Redesigning a nanobody against a clan AA aspartic protease

The target was a clan AA aspartic protease from a Bacteroidales bacterium.

Target sequence: MEVIIPIEIVQLEDEHNLHPIVDAKLNGEPIRLVVDTGASHTCIDRKNVKSLIKKNPEDVTNDVVMGIGSRSMKNTILTIKEISIGDLIINDYPVVALKITHINKALKLLGLHAINGLLGSDILFKYNAIIDYKNRCLTFNI

Starting nanobody, numbered sequentially along the chain: EVQLVESGGGLVQAGGSLRLSCVASGITLSNRALAWYRQPPGNERDWVATIVKTSTVYADSVKGRFTVSRDNAKNTLYLQMNSLEPEDTATYYCWDINEKIWGQGTLVTVSS

The two are predicted to dock like this:
């Protein structure tokens, strides 16, 4: 089964810094994700996570990540009830809460809309993703 | 047996509007990934727009002037072209991303 979603190609800084952006939803809330093959985990902006918890606390389960000497660096892994990317529906999926203020600051300087996270290799590999720069789409094969 | 047939091309003055149609037979267009491409005289085919369901993305050169829509009851993809410029002169093709099928094309000529 093939799921196809349109992508927007955004150029940052120079002609070789091209980023595919896909629209998705977290628990029905619209978000914009950069398709990032260099990200090991799918990450959501900490601000968006806080908004989701406030609106529907039962839709997010917070996992505490602790390590020796890491208490000052709270790297939160959160289980999101539903992530949708077009017709691809992913339930009870762990994501990393990440602060992406610097990325959005750069996008704003270029007159571009903010992003809400990174679609990482975890989802891309799991669902056999194809990034089609020619047709401006992202395809998942499930 | 699967065919895409474009129509609605013609000669139009700069600043004018034109609506292209792409009618499919042998397949149902609903929920398919479709694209419009154009080939200016003596050049390669350039991407114009992609539509998947109701979501669309456009080339920067046509954004704000061109609109893609689909009528599932008529099995037809449309390209509404407004504020046409001479550089929009091209043969316009619809493309089925799923089946990898081109139409025959329809010529649009924009005079200054």
């Amino acid at each position: 089964m093939e799921v196809i979603i349109p992508i927007e190609i955004v150029q940052l800084e120079d002609e070789h810094n091209l980023h595919p952006i896909v629209d998705a939803k977290l628990n029905g809330e619209p978000i914009r994700l950069v398709v990032d093959t260099g990200a090991s985990h799918t990450c959501i902006d900490r601000k968006n996570v806080k908004s989701l918890i406030k609106k529907n606390p039962e839709d997010v389960t917070n996992d505490v990540v602790m390590g020796i000497g890491s208490r000052s660096m709270k790297n939160t892994i959160l289980t999101i009830k539903e992530i949708s990317i077009g017709d691809l529906i992913i339930n009870d999926y762990p994501v990393v809460a990440l602060k992406i203020t610097h990325i959005n600051k750069a996008l704003k300087l270029l007159g571009l809309h903010a992003i809400n996270g990174l679609l990482g290799s975890d989802i891309l590999f799991k669902y056999n993703a194809i990034i089609d720069y020619k047709n401006r789409c992202l395809t998942f094969n499930i | 047996e699967v065919q895409l047939v474009e129509s609605g091309g013609g000669l139009v003055q700069a600043g004018g509007s034109l609506r292209l149609s792409c009618v499919a037979s042998g397949i149902t267009l609903s929920n398919r990934a479709l694209a419009w491409y154009r080939q200016p005289p003596g050049n390669e085919r350039d991407w114009v727009a992609t539509i998947v369901k109701t979501s669309t993305v456009y080339a920067d050169s046509v954004k704000g002037r061109f609109t893609v829509s689909r009528d599932n009851a008529k099995n037809t993809l449309y390209l509404q072209m407004n504020s046409l410029e001479p550089e929009d002169t091209a043969t316009y093709y619809c493309w089925d991303i799923n089946e990898k099928i081109w139409g025959q094309g329809t010529l649009v000529t924009v005079s200054s």

All structures were computed, and every verdict on binding is a prediction from a modelled interface, not a measurement.

The first trial changed binder valine 52 to threonine and threonine 54 to serine, both in CDR2, and predicted binding strengthened. Val52 had rested against the target's Ile4 and Pro6, and the similarly shaped Thr52 also reached Ile5. Ser54 brushed target Ile5 and Pro6, where threonine had made no lasting contact. Nearby, binder Lys53 settled against target Asp87, while Ser55 eased away from Pro6. This trial could not divide the credit between the swaps, and both entered the current lead.

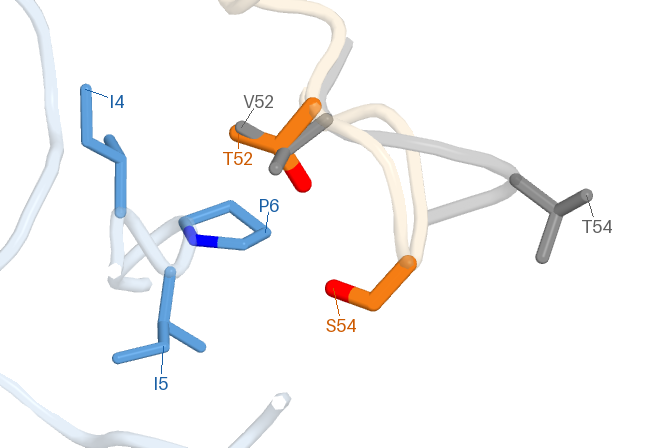
Valine 52 to threonine and threonine 54 to serine, with old side chains gray, new ones orange, and target Ile4, Ile5 and Pro6 blue. Only one of the repeated predictions is pictured each time, with dashes for its possible hydrogen bonds; a bond that most other predictions lack is treated as absent in the text.

Swapping alanine 33 to valine in CDR1 brought a large loss in predicted binding. Ala33 had sat against the target's Ile4, but the variant could not be docked reliably. The snug fit probably left no room for a branched side chain.

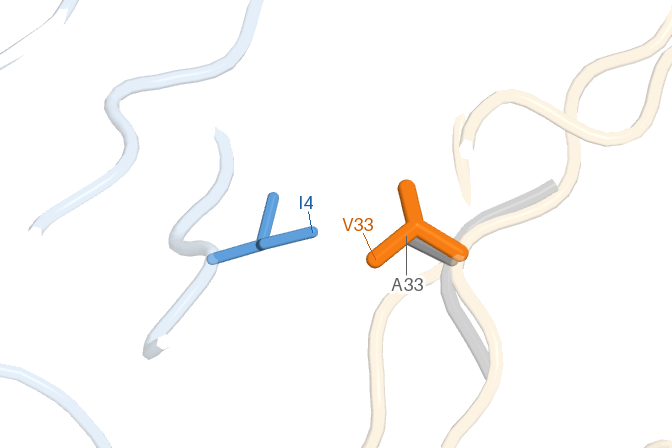
Alanine 33 to valine, beside target Ile4.

With arginine 32 to asparagine in CDR1 and glutamate 99 to aspartate in CDR3, predicted binding went up. Neither position touched the target steadily before or after, and binder Asn98 lost its hydrogen bond to target Glu2, so the contacts did not explain the gain. Both swaps joined the current lead.

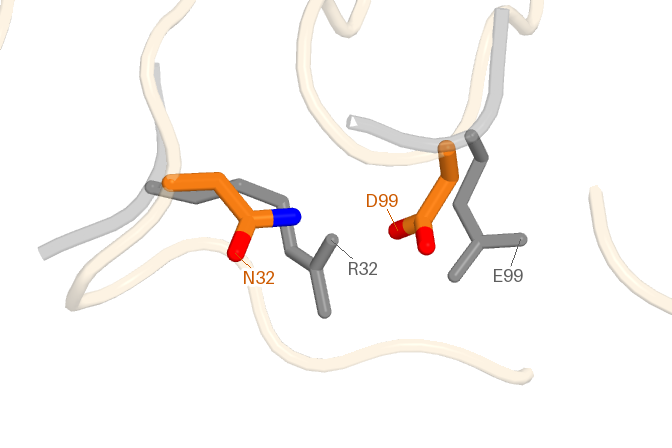
Arginine 32 to asparagine and glutamate 99 to aspartate, with no target residue near enough to draw.

For serine 55 to threonine in CDR2, the model expected binding to fall. Serine had only grazed the target's Pro6, whereas threonine pressed against it. The added contact may have come at the price of a branched residue that suited the loop poorly.

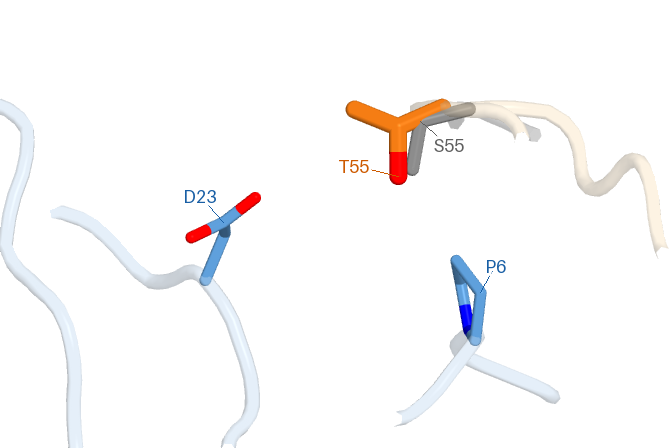
Serine 55 to threonine, near target Pro6 and Asp23.

Changing threonine 50 to proline in CDR2 was predicted to destabilize the complex severely. Thr50 had formed a hydrogen bond with the backbone of target Asn135, and the variant had no dependable binding pose. Proline lacks a hydroxyl and constrains the main chain, and either could have been responsible.

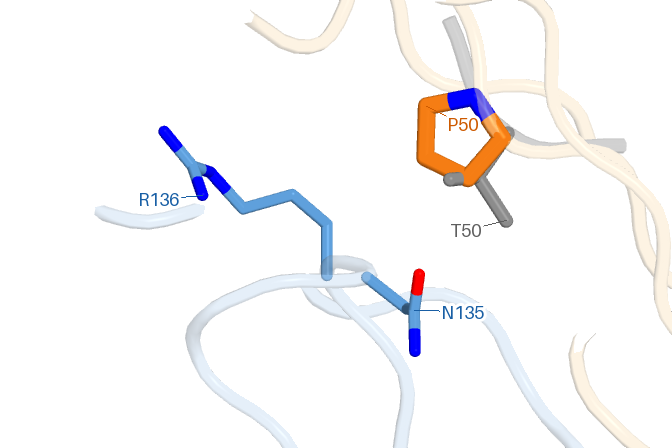
Threonine 50 to proline, overlaid on the earlier pose beside target Asn135 and Arg136.

Against the current lead, the variant with threonine 50 to glutamine and threonine 52 to phenylalanine lost heavily on predicted affinity. The threonines had held the target's Asn135 backbone and its Ile4 to Pro6 strand, respectively. No convincing complex emerged with the larger residues, which suggested crowding at one or both sites.

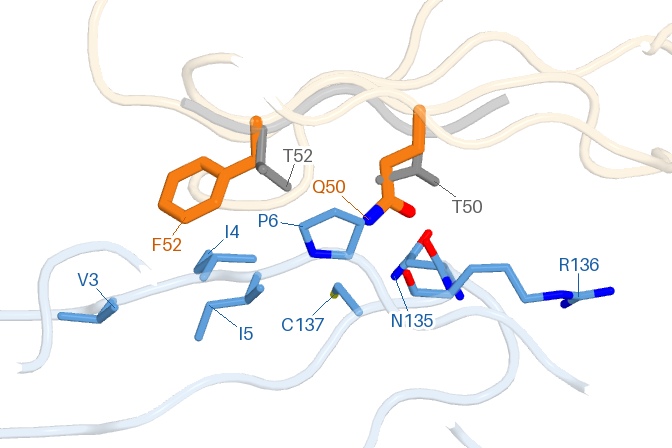
Threonine 50 to glutamine and threonine 52 to phenylalanine, overlaid on the earlier pose by target Val3 to Pro6 and Asn135 to Cys137.

When serine 55 to glycine was applied, modelled binding strengthened. Both residues merely skimmed the target's Pro6, so no new contact accounted for the result. Glycine allows backbone angles that other residues resist, and it may have relaxed the CDR2 turn, a reading consistent with threonine's poorer showing here. Gly55 was carried forward.

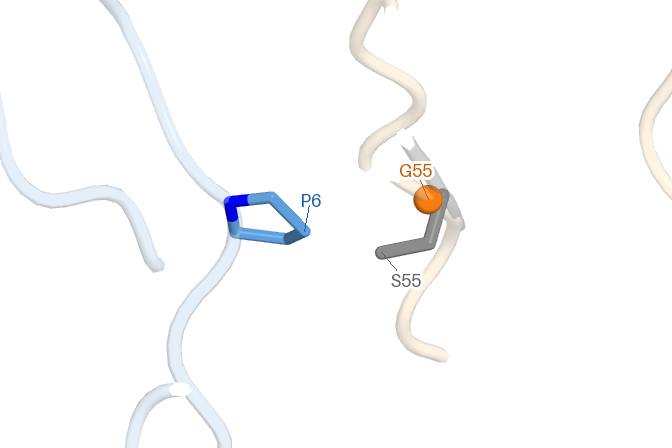
Serine 55 to glycine, beside target Pro6.

The outcome of serine 54 to methionine with valine 57 to tyrosine, both in CDR2, was a steep drop in predicted binding. Ser54 had lain lightly along target Ile4 to Pro6 and Gly86, and Val57 had leaned on Pro6. The variant could not be placed with confidence, perhaps because one or both bulky replacements held the loop off the strand.

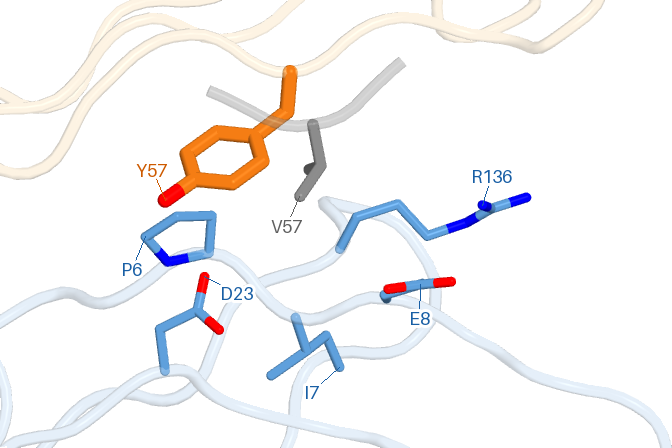
Valine 57 to tyrosine, near target Pro6, Ile7, Glu8, Asp23 and Arg136.

With serine 54 to glycine and, in CDR3, asparagine 98 to tyrosine, predicted binding went down sharply. Gly54 kept a faint touch on target Ile4 and Pro6 but no longer reached Ile5 or Gly86. Tyr98 lay against target Glu2, whereas asparagine had brushed Glu2 and Ile4. Either the missing serine side chain or an aromatic ring beside an acidic residue could have been costly.

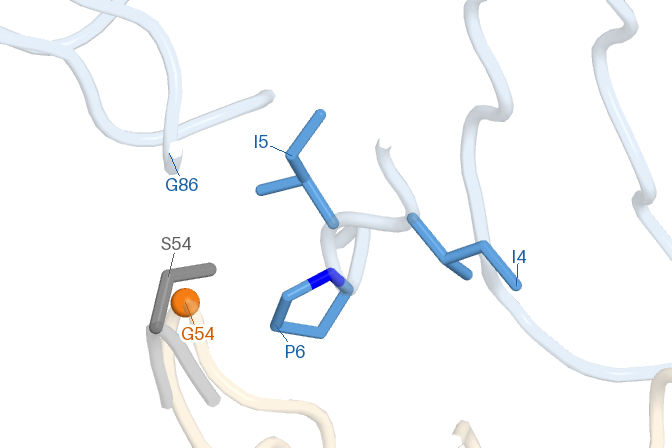
Serine 54 to glycine, near target Ile4, Ile5, Pro6 and Gly86.

For threonine 50 to serine with isoleucine 97 to threonine in CDR3, the model expected binding to fall a long way. Thr50 had bonded to the target's Asn135 backbone, and Ile97 had covered Asn135 and Cys137. The variant found no reliable pose. Although serine retained a hydroxyl, both swaps removed nonpolar bulk that may have seated the binder on this patch.

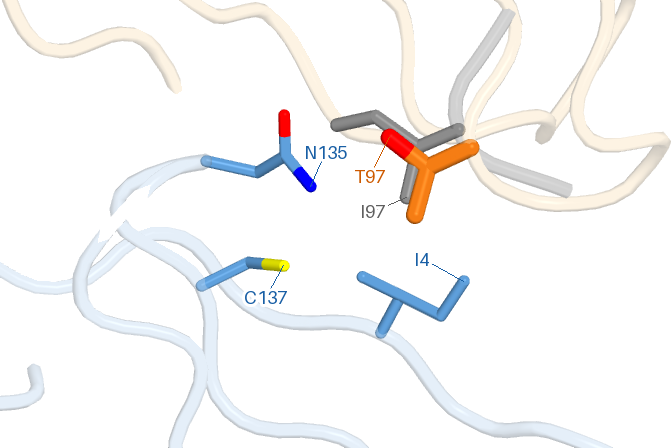
Isoleucine 97 to threonine, near target Ile4, Asn135 and Cys137.

Changing serine 54 to threonine and glycine 55 to serine, both returns to starting residues, was predicted to destabilize binding. Thr54 gave up serine's light contacts with target Ile4 to Pro6 and Gly86, while position 55 still grazed Pro6. Since serine had already fared worse than glycine at 55, the share owed to Thr54 remained uncertain.

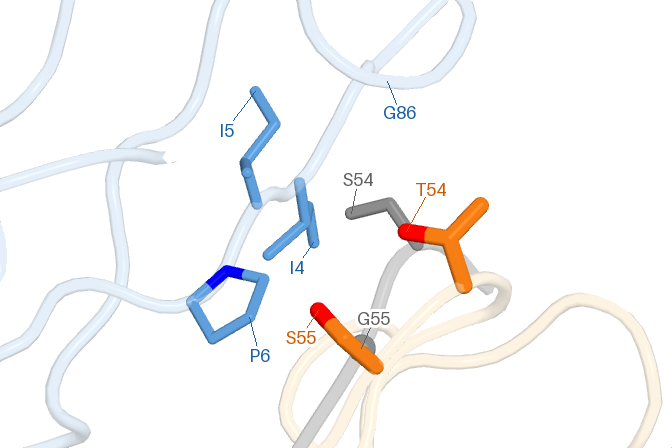
Serine 54 to threonine and glycine 55 to serine, near target Ile4, Ile5, Pro6 and Gly86.

The variant with asparagine 31 to serine in CDR1 and glycine 55 to serine trailed the current lead on predicted affinity. Position 31 had no steady target contact in either form, and position 55 kept its slight touch on target Pro6. Losing the glycine was again the simplest explanation, though position 31 was not tested alone.

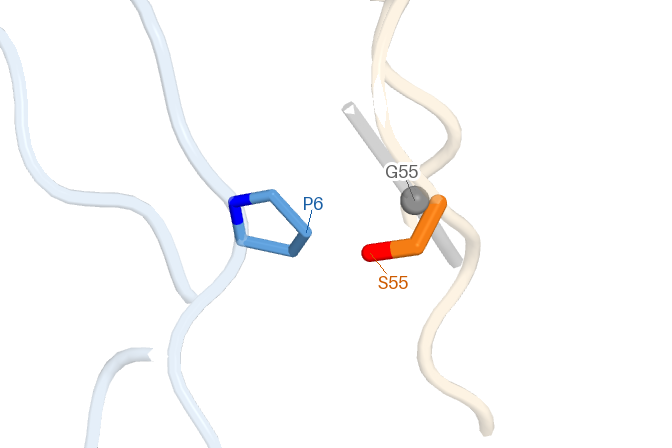
Glycine 55 to serine, beside target Pro6.

When glycine 55 to asparagine was combined with tryptophan 95 to leucine in CDR3, modelled binding weakened. Asn55 fitted against target Pro6 and gained a hydrogen bond to Asp23. Leu95, however, could not make tryptophan's hydrogen bond to target Asn135 and scarcely reached that residue. The new contacts apparently did not repay the loss of the indole ring, the glycine, or both.

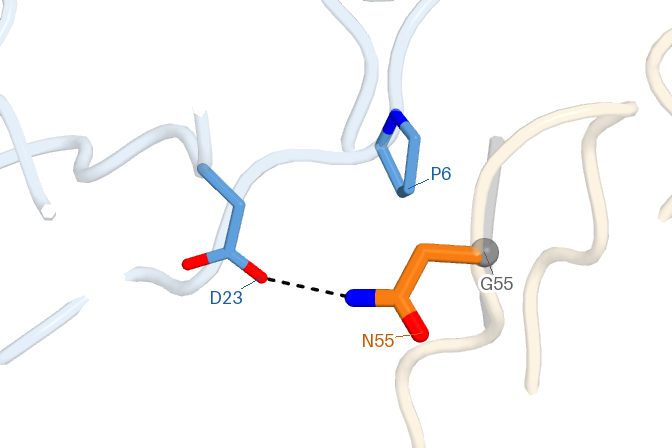
Glycine 55 to asparagine, near target Pro6 and Asp23.

The outcome of threonine 52 to valine was a loss in predicted binding. Both side chains lay against the target's Ile4, Ile5 and Pro6, so the contacts did not distinguish them. This lone reversal showed that threonine itself contributed, perhaps because its hydroxyl suited the polar backbone of the target strand better than a methyl group did.

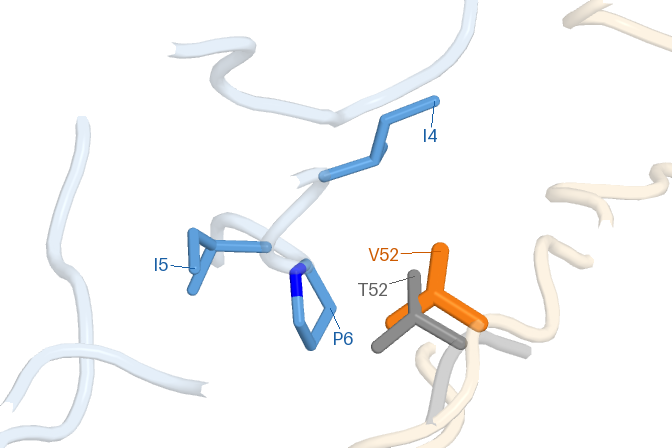
Threonine 52 to valine, against target Ile4, Ile5 and Pro6.

With alanine 33 to tryptophan and tryptophan 95 to histidine, predicted binding went down greatly. Ala33 had met target Ile4, and Trp95 had hydrogen-bonded to Asn135, but the variant yielded no trustworthy complex. Given that even valine was poorly tolerated at 33, crowding by tryptophan was a likely cause, and the effect of His95 could not be separated.

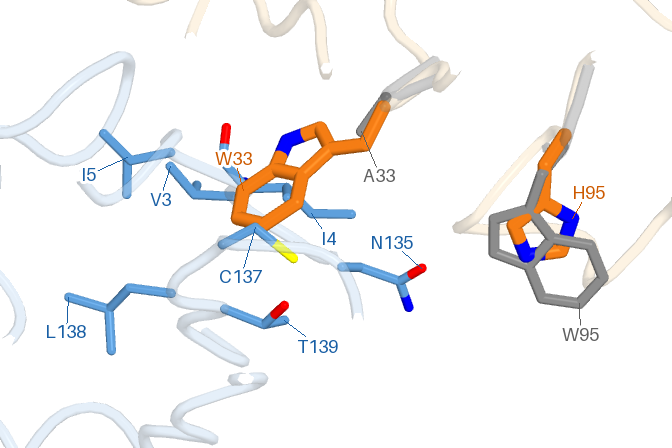
Alanine 33 to tryptophan and tryptophan 95 to histidine, overlaid on the earlier pose by target Val3 to Ile5, Asn135 and Cys137 to Thr139.

For serine 54 to lysine with asparagine 98 to histidine, the model expected a large fall in binding. Lys54 traded serine's light touch on target Ile4 to Pro6 for closer contact with Gly86 and a salt bridge to Asp87. His98 lay against target Glu2, which asparagine had only brushed, and formed a hydrogen bond to it. These favorable-looking contacts did not explain the loss, although polar pairs at an interface's edge often gain little because they compete with water.

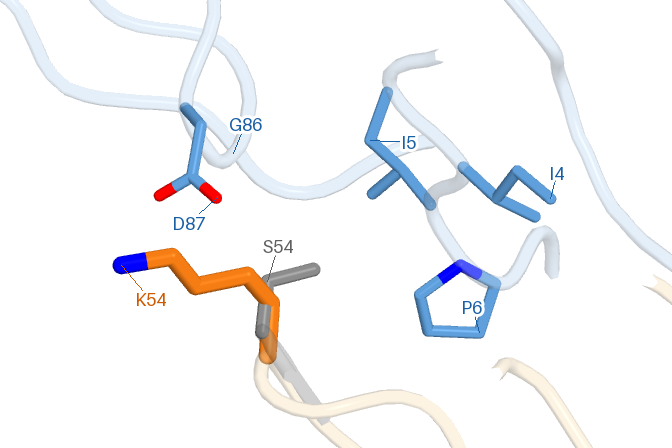
Serine 54 to lysine, near target Ile4 to Pro6, Gly86 and Asp87.

Changing threonine 52 to serine and glycine 55 to phenylalanine was predicted to be strongly destabilizing. Thr52 had lined target Ile4 to Pro6, Gly55 had skimmed Pro6, and the variant's placement was too uncertain to assign contacts. Serine may have filled its site poorly, while phenylalanine put a large ring where glycine had been preferred.

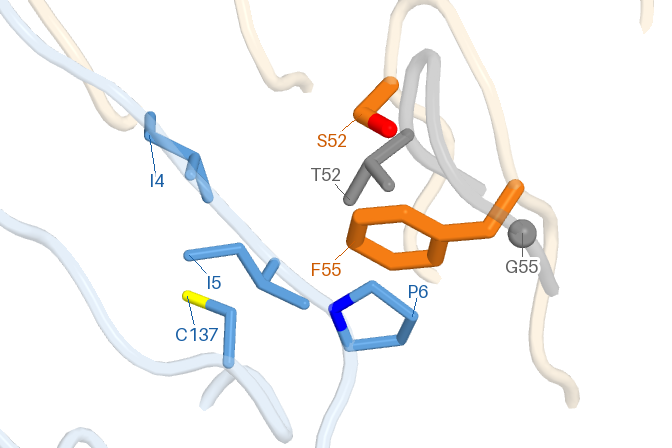
Threonine 52 to serine and glycine 55 to phenylalanine, near target Ile4 to Pro6 and Cys137.

Against the current lead, the variant with threonine 52 to isoleucine and threonine 56 to methionine in CDR2 lost badly on predicted affinity. Ile52 met the same stretch of target, Ile4 to Pro6, and Met56 grazed Pro6 as threonine had. Farther away, binder Ile97 lost its hold on target Cys137. Isoleucine, like valine, lacked the hydroxyl, and its extra bulk may have shifted the binder, though Met56 could also have contributed.

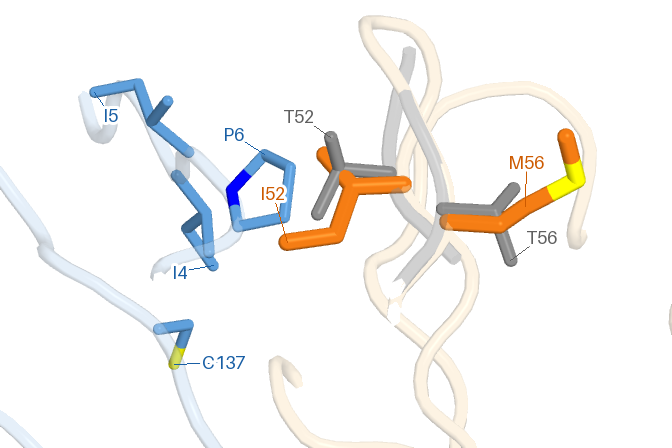
Threonine 52 to isoleucine and threonine 56 to methionine, near target Ile4 to Pro6 and Cys137.

The best design overall carried Asn32, Thr52, Ser54, Gly55 and Asp99. It had a confidently modelled interface and was predicted to bind far better than the starting nanobody.

Final sequence: EVQLVESGGGLVQAGGSLRLSCVASGITLSNNALAWYRQPPGNERDWVATITKSGTVYADSVKGRFTVSRDNAKNTLYLQMNSLEPEDTATYYCWDINDKIWGQGTLVTVSS

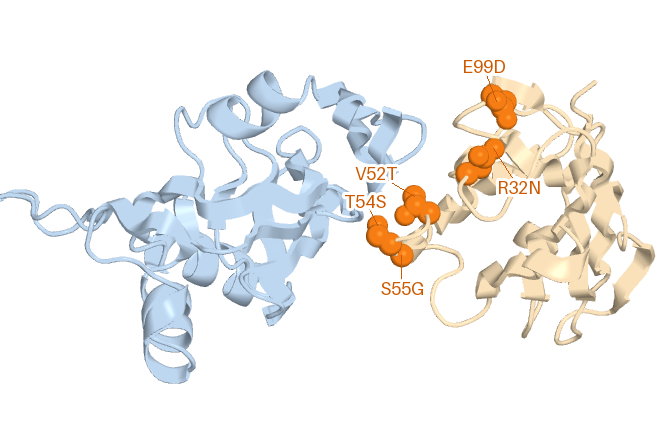
The final complex, with the target pale blue, the binder pale orange and side chains that differ from the start as orange spheres.

The predictions favored a close fit of small residues along the target's Ile4 to Pro6 strand: binder alanine at 33, threonine rather than valine at 52, and glycine at 55. Ser54 and Val57 belonged to this surface too, although they were changed only in paired swaps.

Around target Asn135, the favored design kept hydrogen bonds from binder Thr50 and Trp95, with nonpolar Ile97 covering Asn135 and Cys137. Binder residues that were never varied completed the interface. Framework Tyr37 bonded to target Asn135 and the Lys134 backbone, framework Trp47 rested on Arg136, and Lys53 formed a salt bridge with Asp87.

The predictions argued against added bulk at binder positions 33 and 55 and against proline at 50. Paired swaps that enlarged 52, 54, 57 or 98, or shrank 95 or 97, also fared poorly, even when some added a hydrogen bond or salt bridge. Compact side chains along the strand, with the bonds to target Asn135 preserved, were what the models favored.